Client: What surface does this minibinder cover on its target, a CHRD domain-containing protein from Bacteroidota?

The target sequence is: MNAGRIGRAILFAAALTACSTETEIQTQSTYTGNEISYPLESASVYNMSGTVTFRERVGGTTDVTINLVGNTGTDAKLPVHLHLGDVSEEDAYVAALLQPVDDRTGRSETHLERLANETSIRYADLKNLDACIKIHLSATGEGSKIILAAGNIGSAALAANPAGRRSIGICRSE

The starting binder is: MSLKIYPSSRKADKKTHLFTIETEDGEVHEVLVRLDDDGNLYFLDESGEFVPPNDPFAKPVPFSEEDQEEIKRLLKKLS

Here is the predicted structure of the unmutated complex.
């Protein structure tokens, strides 16, 4: 039911001679153009930081992109967890698993449709979610307790930046 | 298909536990696994739905009956 009858403009139908067994049709717009980014700050001696970006797909679901700097280029896959609440809180529960960060590239990409409690979560909902993202050193062993980078998103990010709310017209991105 | 299965102390809710799965090619994946009151095992897929462990669209891979029994054994120890 998900990929339903989408009223998108069909802009490119490439029908060429013979040599292709399959023609891939790309829509011109996978995304609505709405997006928001949040910082992920270093939380360990490994000095890794970066951003998480939420991009709204046509249909209202979200692509979640993480870009870290300070990765060391190993074959490691760095676990990424979404938690409800502020980064400073001890979270017992994982609200969603995001794709791990590839240490070779510093990147992760997740298509997010639902939280682990089976609640559908749209881009518009994420912007107001009281939540944070934590990136771990490893999925197993002692490294699973080490947080490399973390940051508040949604409403938790607004609460964590009290000065910006009142003086937003003066304060330009830094 | 031979899986190495590692439990975690982390949960998504009271019945949903985090596991780490290592596939034969050495890739490591985190999964959320639920055991319902009837003893049926489910895991969370990429779209955020709980599916049976042998679903052909399951990720990272379908769980064999042997893997499923190991997961149930580990869940009993965690409870």
């Amino acid at each position: 039911m998900n990929a339903g009858r989408i009223g998108r403009a069909i802009l490119f139908a490439a029908a060429l001679t013979a040599c292709s067994t399959e023609t891939e049709i790309q829509t011109q717009s996978t995304y609505t153009g709405n997006e928001i980014s949040y910082p992920l700050e270093s939380a360990s001696v490994y000095n890794m930081s970066g951003t998480v970006t939420f991009r709204e797909r046509v249909g209202g679901t979200t692509d979640v992109t993480i870009n870290l700097v300070g990765n060391t280029g190993t074959d490691a896959k760095l676990p990424v967890h979404l938690h409800l609440g502020d980064v400073s809180e001890e979270d017992a529960y994982v609200a969603a698993l995001l794709q791990p960060v590839d240490d070779r590239t510093g990147r992760s990409e997740t298509h997010l449709e639902r939280l682990a409690n089976e609640t559908s979560i749209r881009y518009a909902d994420l912007k107001n979610l009281d939540a944070c993202i934590k990136i771990h050193l490893s999925a197993t062993g002692e490294g699973s307790k080490i947080i490399l980078a973390a940051g508040n998103i949604g409403s938790a990010a607004l609460a964590a930046n009290p000065a910006g709310r009142r003086s937003i017209g003066i304060c330009r991105s830094e | 298909m031979s899986l190495k299965i590692y439990p975690s102390s982390r949960k998504a809710d009271k019945k949903t536990h985090l596991f780490t799965i290592e596939t034969e090619d050495g890739e490591v994946h985190e999964v959320l696994v639920r055991l319902d009151d009837d003893g049926n095992l489910y895991f969370l897929d990429e779209s955020g739905e709980f599916v049976p462990p042998n679903d052909p669209f399951a990720k990272p891979v379908p769980f064999s009956e042997e893997d499923q029994e190991e997961i149930k054994r580990l869940l009993k120890k965690l409870s």

Consultant: It covers several strands and their adjoining loops. The target offers nonpolar side chains at Val94, Leu97 and Ala116, polar ones at His81 and Thr140, and charges at Arg114 and Glu118. The 79-residue binder meets them with its own strands and loops. Every structure and binding effect here comes from a prediction model's assessment of the interface, with nothing measured.

Client: Call the best design at each point the parent sequence. How does Arg10→Lys with Leu44→Met compare?

Consultant: The modelled interface improves, and both mutations are kept. In a binder loop, Arg10 rests on target Val94 and hydrogen-bonds to the Ser144 backbone; lysine gives up that bond and lies against His81 and Val94. On binder strand 4, the flexible methionine touches target Ala116 as leucine does, and binder Leu32 now reaches that alanine too. Either mutation could account for the gain.

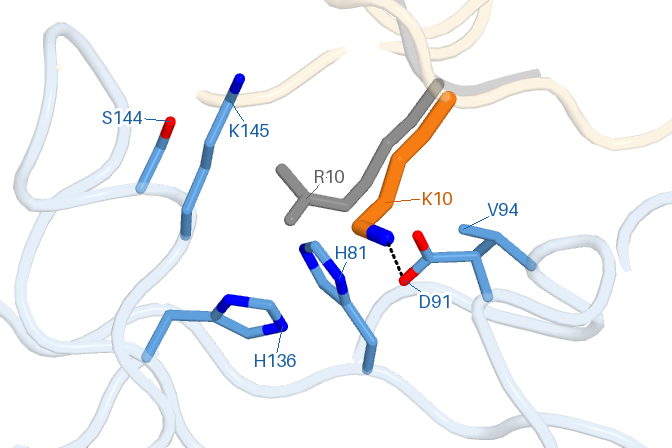
Arg10→Lys, with the old side chain gray, the new one orange, and target residues including His81, Val94 and Ser144 blue. Here and below, any dashes link polar atoms that lie close in one sampled model; a bond that most other predictions lack is treated as absent in the text.

Client: What about Lys11→Val with Leu32→Phe?

Consultant: This mutant ranks about the same, so the parent sequence stays. Loop residue Lys11 lies against target Tyr93 and forms a backbone hydrogen bond with Val94. Valine only grazes them, but binder Lys10 takes over both interactions. On strand 3, phenylalanine extends leucine's coverage of target Leu97 and Ala116 to Val94 and Ala96. Gains and losses may cancel.

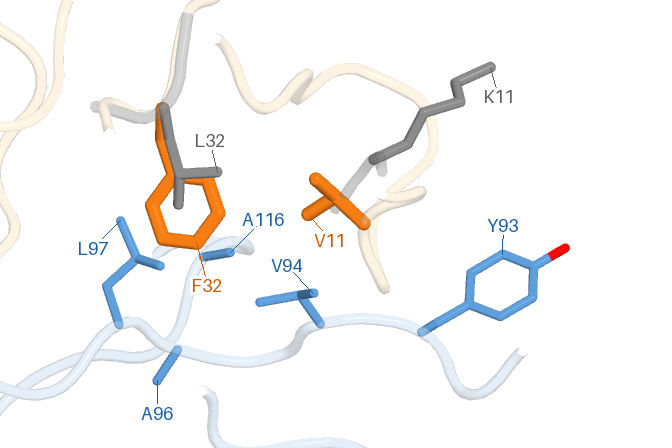
Leu32→Phe and Lys11→Val beside target Tyr93, Val94, Ala96 and Leu97.

Client: And Ala12→Leu with Glu49→Asp, both in loops?

Consultant: It is predicted to bind much more weakly and is dropped. Leucine settles against target Val94, which alanine hardly reaches, and the shorter aspartate retains the salt bridge to target Arg114. These contacts do not explain the decline.

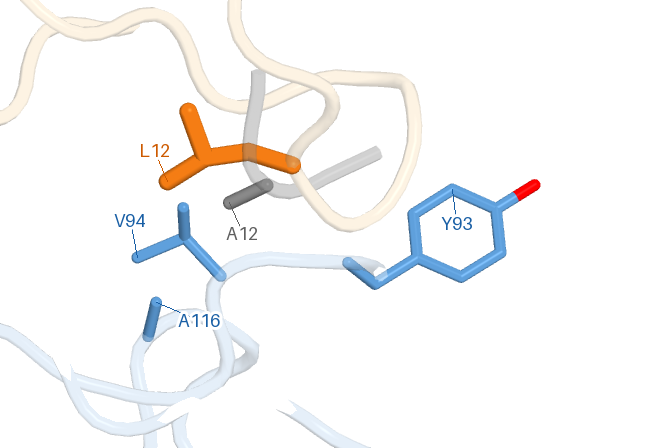
Ala12→Leu near target Tyr93, Val94 and Ala116.

Client: How does Val28→Glu with Gly48→Ser fare?

Consultant: It outperforms the parent sequence in silico and replaces it. Both old residues are almost out of the target's reach. Glu28, on strand 3, is long and polar enough to touch and hydrogen-bond to target Thr140, while Ser48 gives its loop a side chain to set against target Arg114. Binder Glu46 also comes onto target Leu97, Leu98 and Gln99. Together these seem to outweigh losses that include binder Glu49's salt bridge and Thr20's hydrogen bond to the target Ala139 backbone.

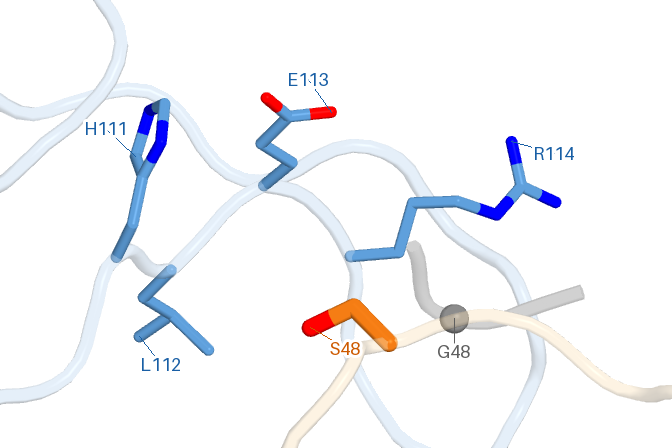
Gly48→Ser alongside target His111 through Arg114.

Client: What happens with Lys11→Val and Asp38→Asn?

Consultant: The modelled interface deteriorates, so neither is kept. In the current parent sequence, Lys11 pairs its backbone with target Ala92 and Val94 and leans on Tyr93; valine largely loses that hold. Binder loop position 38 has no lasting target contact either way, making valine the likelier cause.

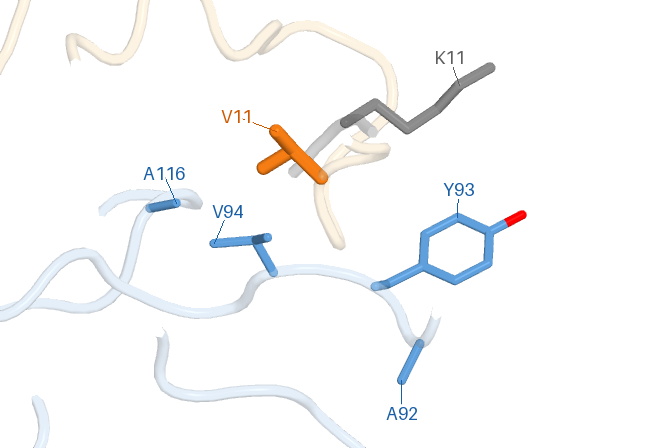
Lys11→Val with target Ala92, Tyr93, Val94 and Ala116.

Client: Suppose Lys11→Val comes with Thr20→Ala.

Consultant: That is expected to be a weaker binder. Valine touches target Val94 but loses lysine's backbone bonds, with binder Lys10 partly filling in. On strand 2, threonine spans target Ala139 and Thr140, whereas the smaller alanine reaches only Ala139. Both losses may contribute.

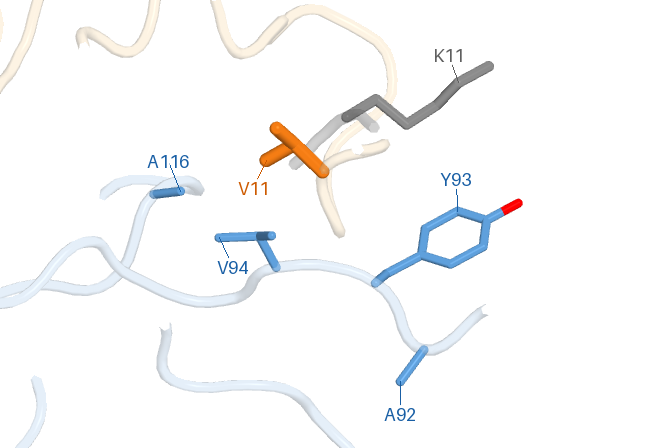
Lys11→Val shown by target Ala92 through Val94 and Ala116.

Client: And Lys11→Val with Val31→Leu?

Consultant: It ranks worse. Here Val11 retains the contact with target Tyr93 and the backbone bond to Val94, but loses the bond to Ala92. Binder position 31, on strand 3, merely brushes target Leu97 with either residue. Valine branches close to the backbone, which may suit the loop less well than lysine does.

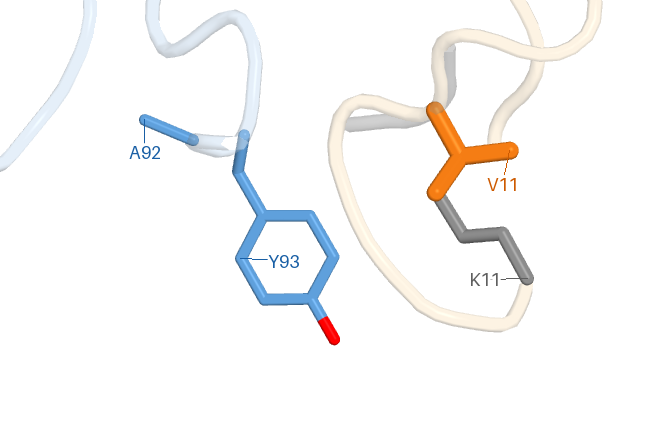
Lys11→Val next to target Ala92 and Tyr93.

Client: What do Glu30→Leu and Leu32→Gly do on strand 3?

Consultant: The mutant underperforms severely in silico, and its placement on the target is too uncertain to describe new contacts. In the parent sequence, Glu30 hydrogen-bonds to target His81 and fits against Pro79 and Ala139, while Leu32 covers target Leu97 and Ala116. A leucine side chain cannot make that bond, and glycine removes nonpolar surface and may loosen the strand.

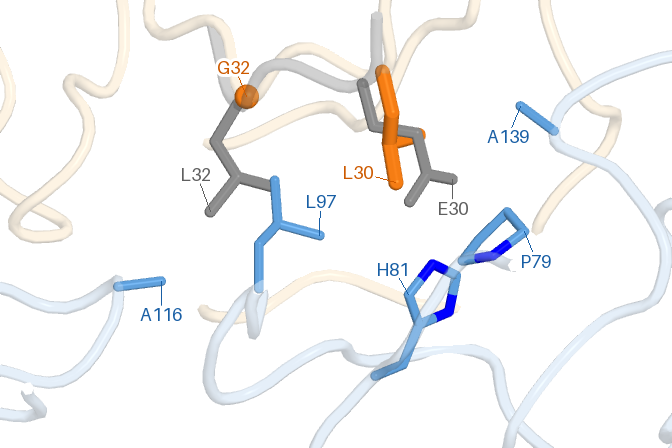
Glu30→Leu and Leu32→Gly laid onto the parent sequence's pose, with target Pro79, His81, Leu97 and Ala116.

Client: How about Lys11→Phe with Phe50→Tyr?

Consultant: Weaker binding is predicted. Phe11 preserves the backbone bonds to target Ala92 and Val94 and the contact with Tyr93. In another binder loop, Tyr50 stays against target Glu118 and adds a hydrogen bond to the Ala116 backbone. The contacts look richer, so they leave this result unexplained.

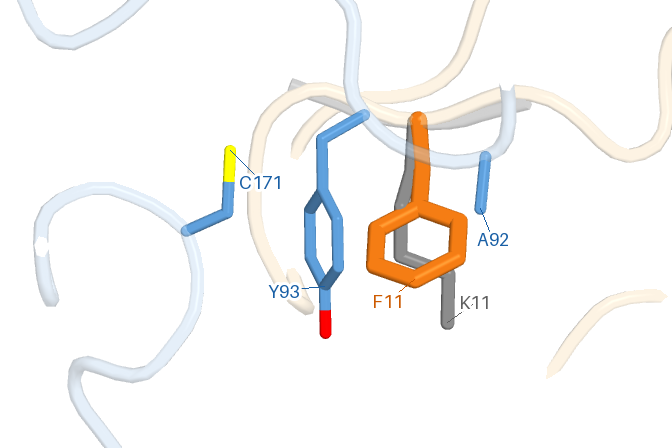
Lys11→Phe with target Ala92, Tyr93 and Cys171.

Client: What is the result for Arg34→Lys with Met44→Ile?

Consultant: It ranks worse than the parent sequence. Arg34, on strand 3, lies along target Glu118, forms a salt bridge with it and hydrogen-bonds to the Ala116 backbone. Lysine keeps only the salt bridge, suggesting that arginine's broad guanidinium group offers more than charge. Ile44 also nearly loses methionine's contact with target Ala116, so the effects cannot be separated.

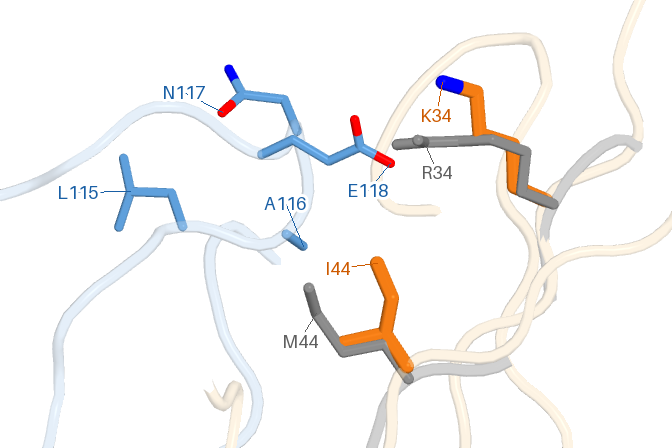
Arg34→Lys and Met44→Ile beside target Leu115 through Glu118.

Client: And for Lys10→Met with Arg34→Gly?

Consultant: This pair underperforms in silico. Lys10 now sits against target Asp91, Ala92 and Val94, while methionine meets His81 and Val94. Glycine abandons all of arginine's interactions with target Ala116 and Glu118, and binder Leu32 loses Ala116 as well. Uncovering that target loop plausibly contributes.

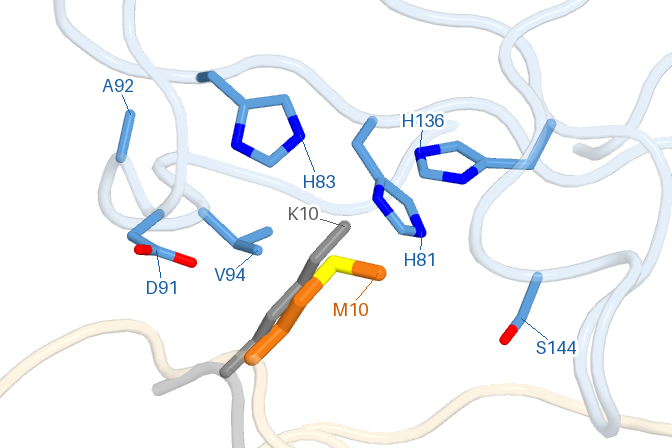
Lys10→Met among target residues including His81, Asp91, Ala92 and Val94.

Client: Where does Thr20→Ala with Ser48→Gly land?

Consultant: The modelled interface deteriorates. Ala20 again loses target Thr140, and Gly48 scarcely reaches target Arg114. Binder Glu46 also leaves target Leu97, Leu98 and Gln99. Those contacts arrive with serine and depart with it, hinting that it positions the loop, although another mutation accompanies it each time.

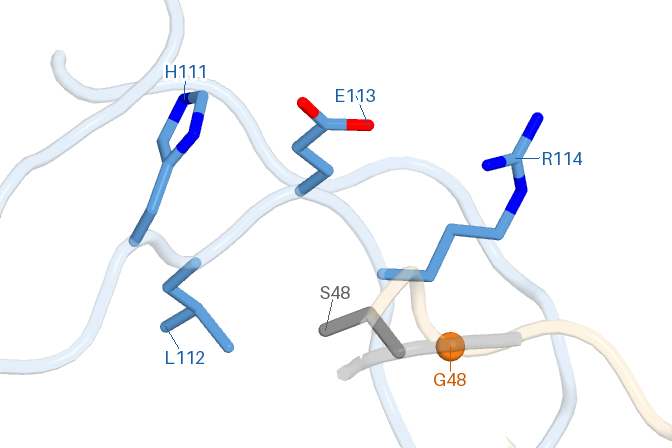
Ser48→Gly alongside target His111 through Arg114.

Client: What about the loop mutations Ser9→Tyr and Phe50→Asn?

Consultant: A far weaker binder is expected. Binder position 9 only skims target Ala92, before and after. Asn50 trades the ring's packing against target Glu118 for a hydrogen bond. That may be a poor exchange, since water competes for such bonds, but the bulky tyrosine could carry a cost of its own.

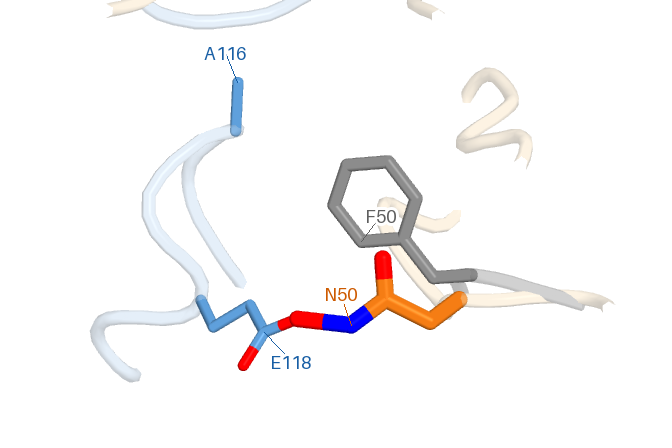
Phe50→Asn near target Ala116 and Glu118.

Client: How does Leu18→Val with Arg34→Gly compare?

Consultant: It ranks far worse, with no reliable bound arrangement. Leu18, on strand 2, normally rests on target Leu97, and the shorter valine may fall short of it. Glycine again removes the side chain that holds target Ala116 and Glu118. The decline exceeds that of the other Arg34→Gly mutant, suggesting that Leu18 matters too.

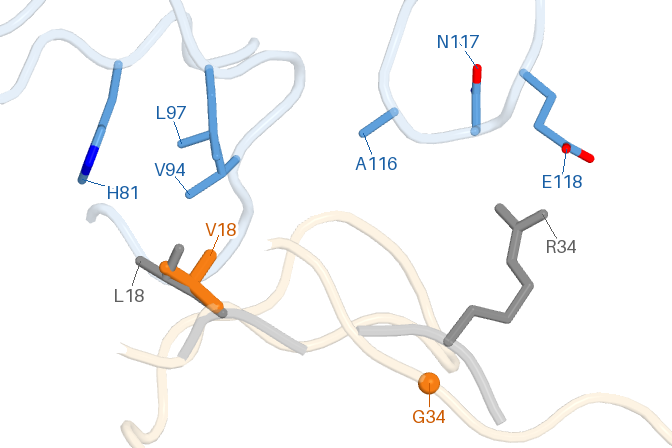
Arg34→Gly and Leu18→Val overlaid on the parent sequence's pose, with target Leu97, Ala116 and Glu118.

Client: And Glu28→Arg with Glu30→Leu?

Consultant: This mutant is predicted to bind much more weakly, and its docking is uncertain. The original glutamates hydrogen-bond to target Thr140 and His81, respectively. Arginine reverses one charge and leucine removes the other, probably spoiling the polar match. Both mutants containing Glu30→Leu fall sharply, though neither isolates it.

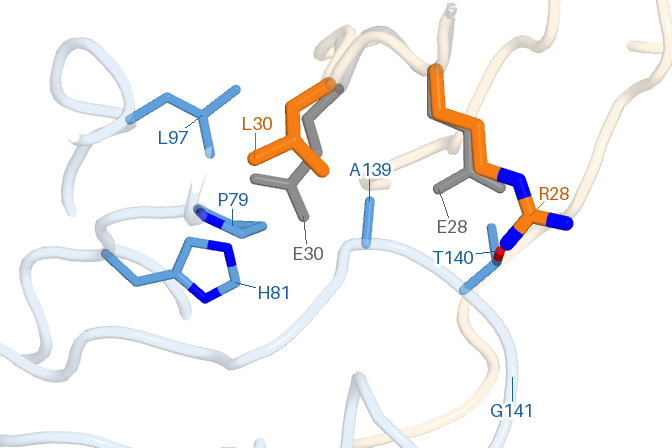
Glu30→Leu and Glu28→Arg placed on the parent sequence's pose, near target Pro79, His81, Ala139 and Thr140.

Client: What comes of Lys11→Ile with Leu18→Gly?

Consultant: The modelled interface deteriorates greatly, leaving no trustworthy view of the new contacts. Glycine takes away the side chain that meets target Leu97 and may destabilize strand 2. Isoleucine could also disturb the backbone pairing that Lys11 makes with target Ala92 and Val94.

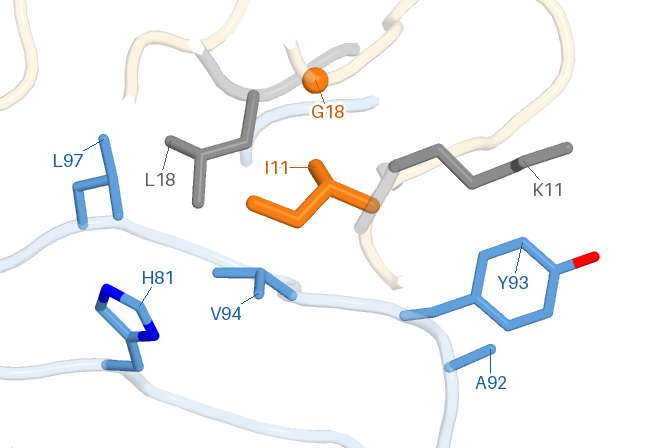
Lys11→Ile and Leu18→Gly with target Ala92, Tyr93, Val94 and Leu97.

Client: What if Lys11→Ile is paired with Tyr6→His?

Consultant: It underperforms in silico by a wide margin. On strand 1, histidine touches target Thr140 just as tyrosine does. Ile11 keeps the contact with target Tyr93 and the backbone bond to Val94 but loses the bond to Ala92. That modest change does not fully explain so large a drop.

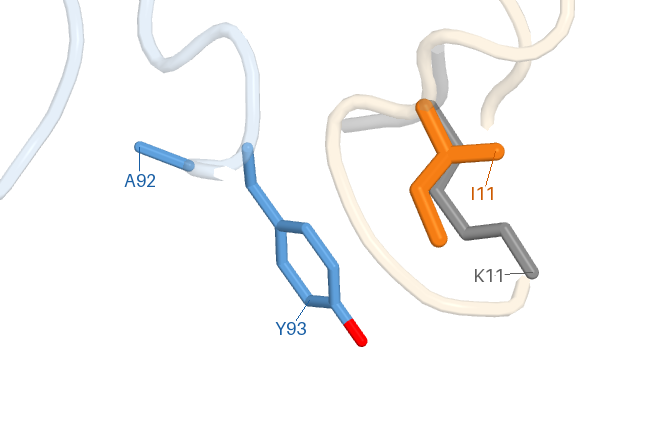
Lys11→Ile beside target Ala92 and Tyr93.

Client: How do Glu46→Ser and Phe50→Ala fare?

Consultant: They are expected to give a weaker binder. Loop residue Glu46 stretches along target Leu97 through Pro100, whereas serine reaches only Leu97 and Leu98. Alanine retains little of phenylalanine's contact with target Glu118. Shortening both side chains probably sacrifices useful coverage.

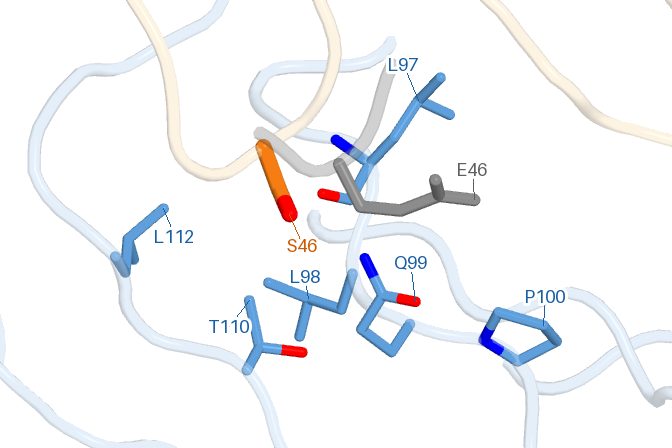
Glu46→Ser by target residues including Leu97, Leu98, Gln99 and Pro100.

Client: Which design is best overall?

Consultant: The one carrying Arg10→Lys, Val28→Glu, Leu44→Met and Gly48→Ser. It ranks far better than the start, and its interface is predicted with confidence.

Its sequence is: MSLKIYPSSKKADKKTHLFTIETEDGEEHEVLVRLDDDGNLYFMDESSEFVPPNDPFAKPVPFSEEDQEEIKRLLKKLS

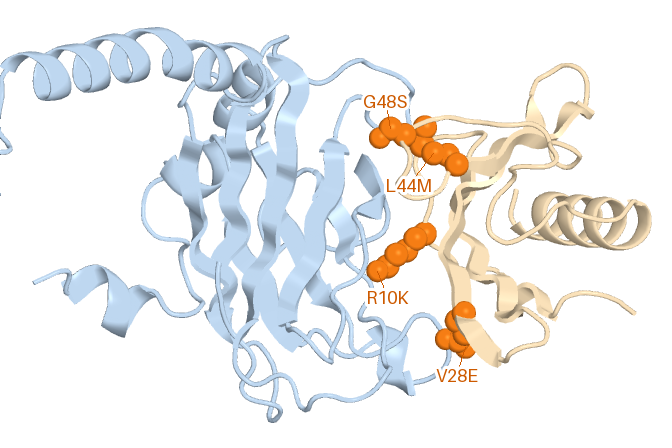
The whole final complex, with the target pale blue, the binder pale orange, and side chains that differ from the start as orange spheres.

Client: So what does this target want from a binder?

Consultant: The mutations come in pairs, so individual preferences are inferences. The predictions favor a nonpolar centre, with binder Leu18, Leu32 and Met44 covering target Leu97 and Ala116; phenylalanine may be tolerated at 32. Around it they favor polar side chains with reach: binder Glu30 for target His81, Glu28 and Thr20 for target Thr140, and Arg34 for target Glu118 and the Ala116 backbone.

In the binder's loops, they favor Lys10 and Lys11 along target Asp91 through Val94, Glu46 along target Leu97 through Pro100, Ser48 by target Arg114, and Phe50 against target Glu118. They disfavor glycine at contacting strand positions, leucine in place of Glu30, shortened side chains at 20, 46 and 50, and generally valine or isoleucine at 11. Keeping a charge or adding a hydrogen bond does not by itself secure a better predicted interface.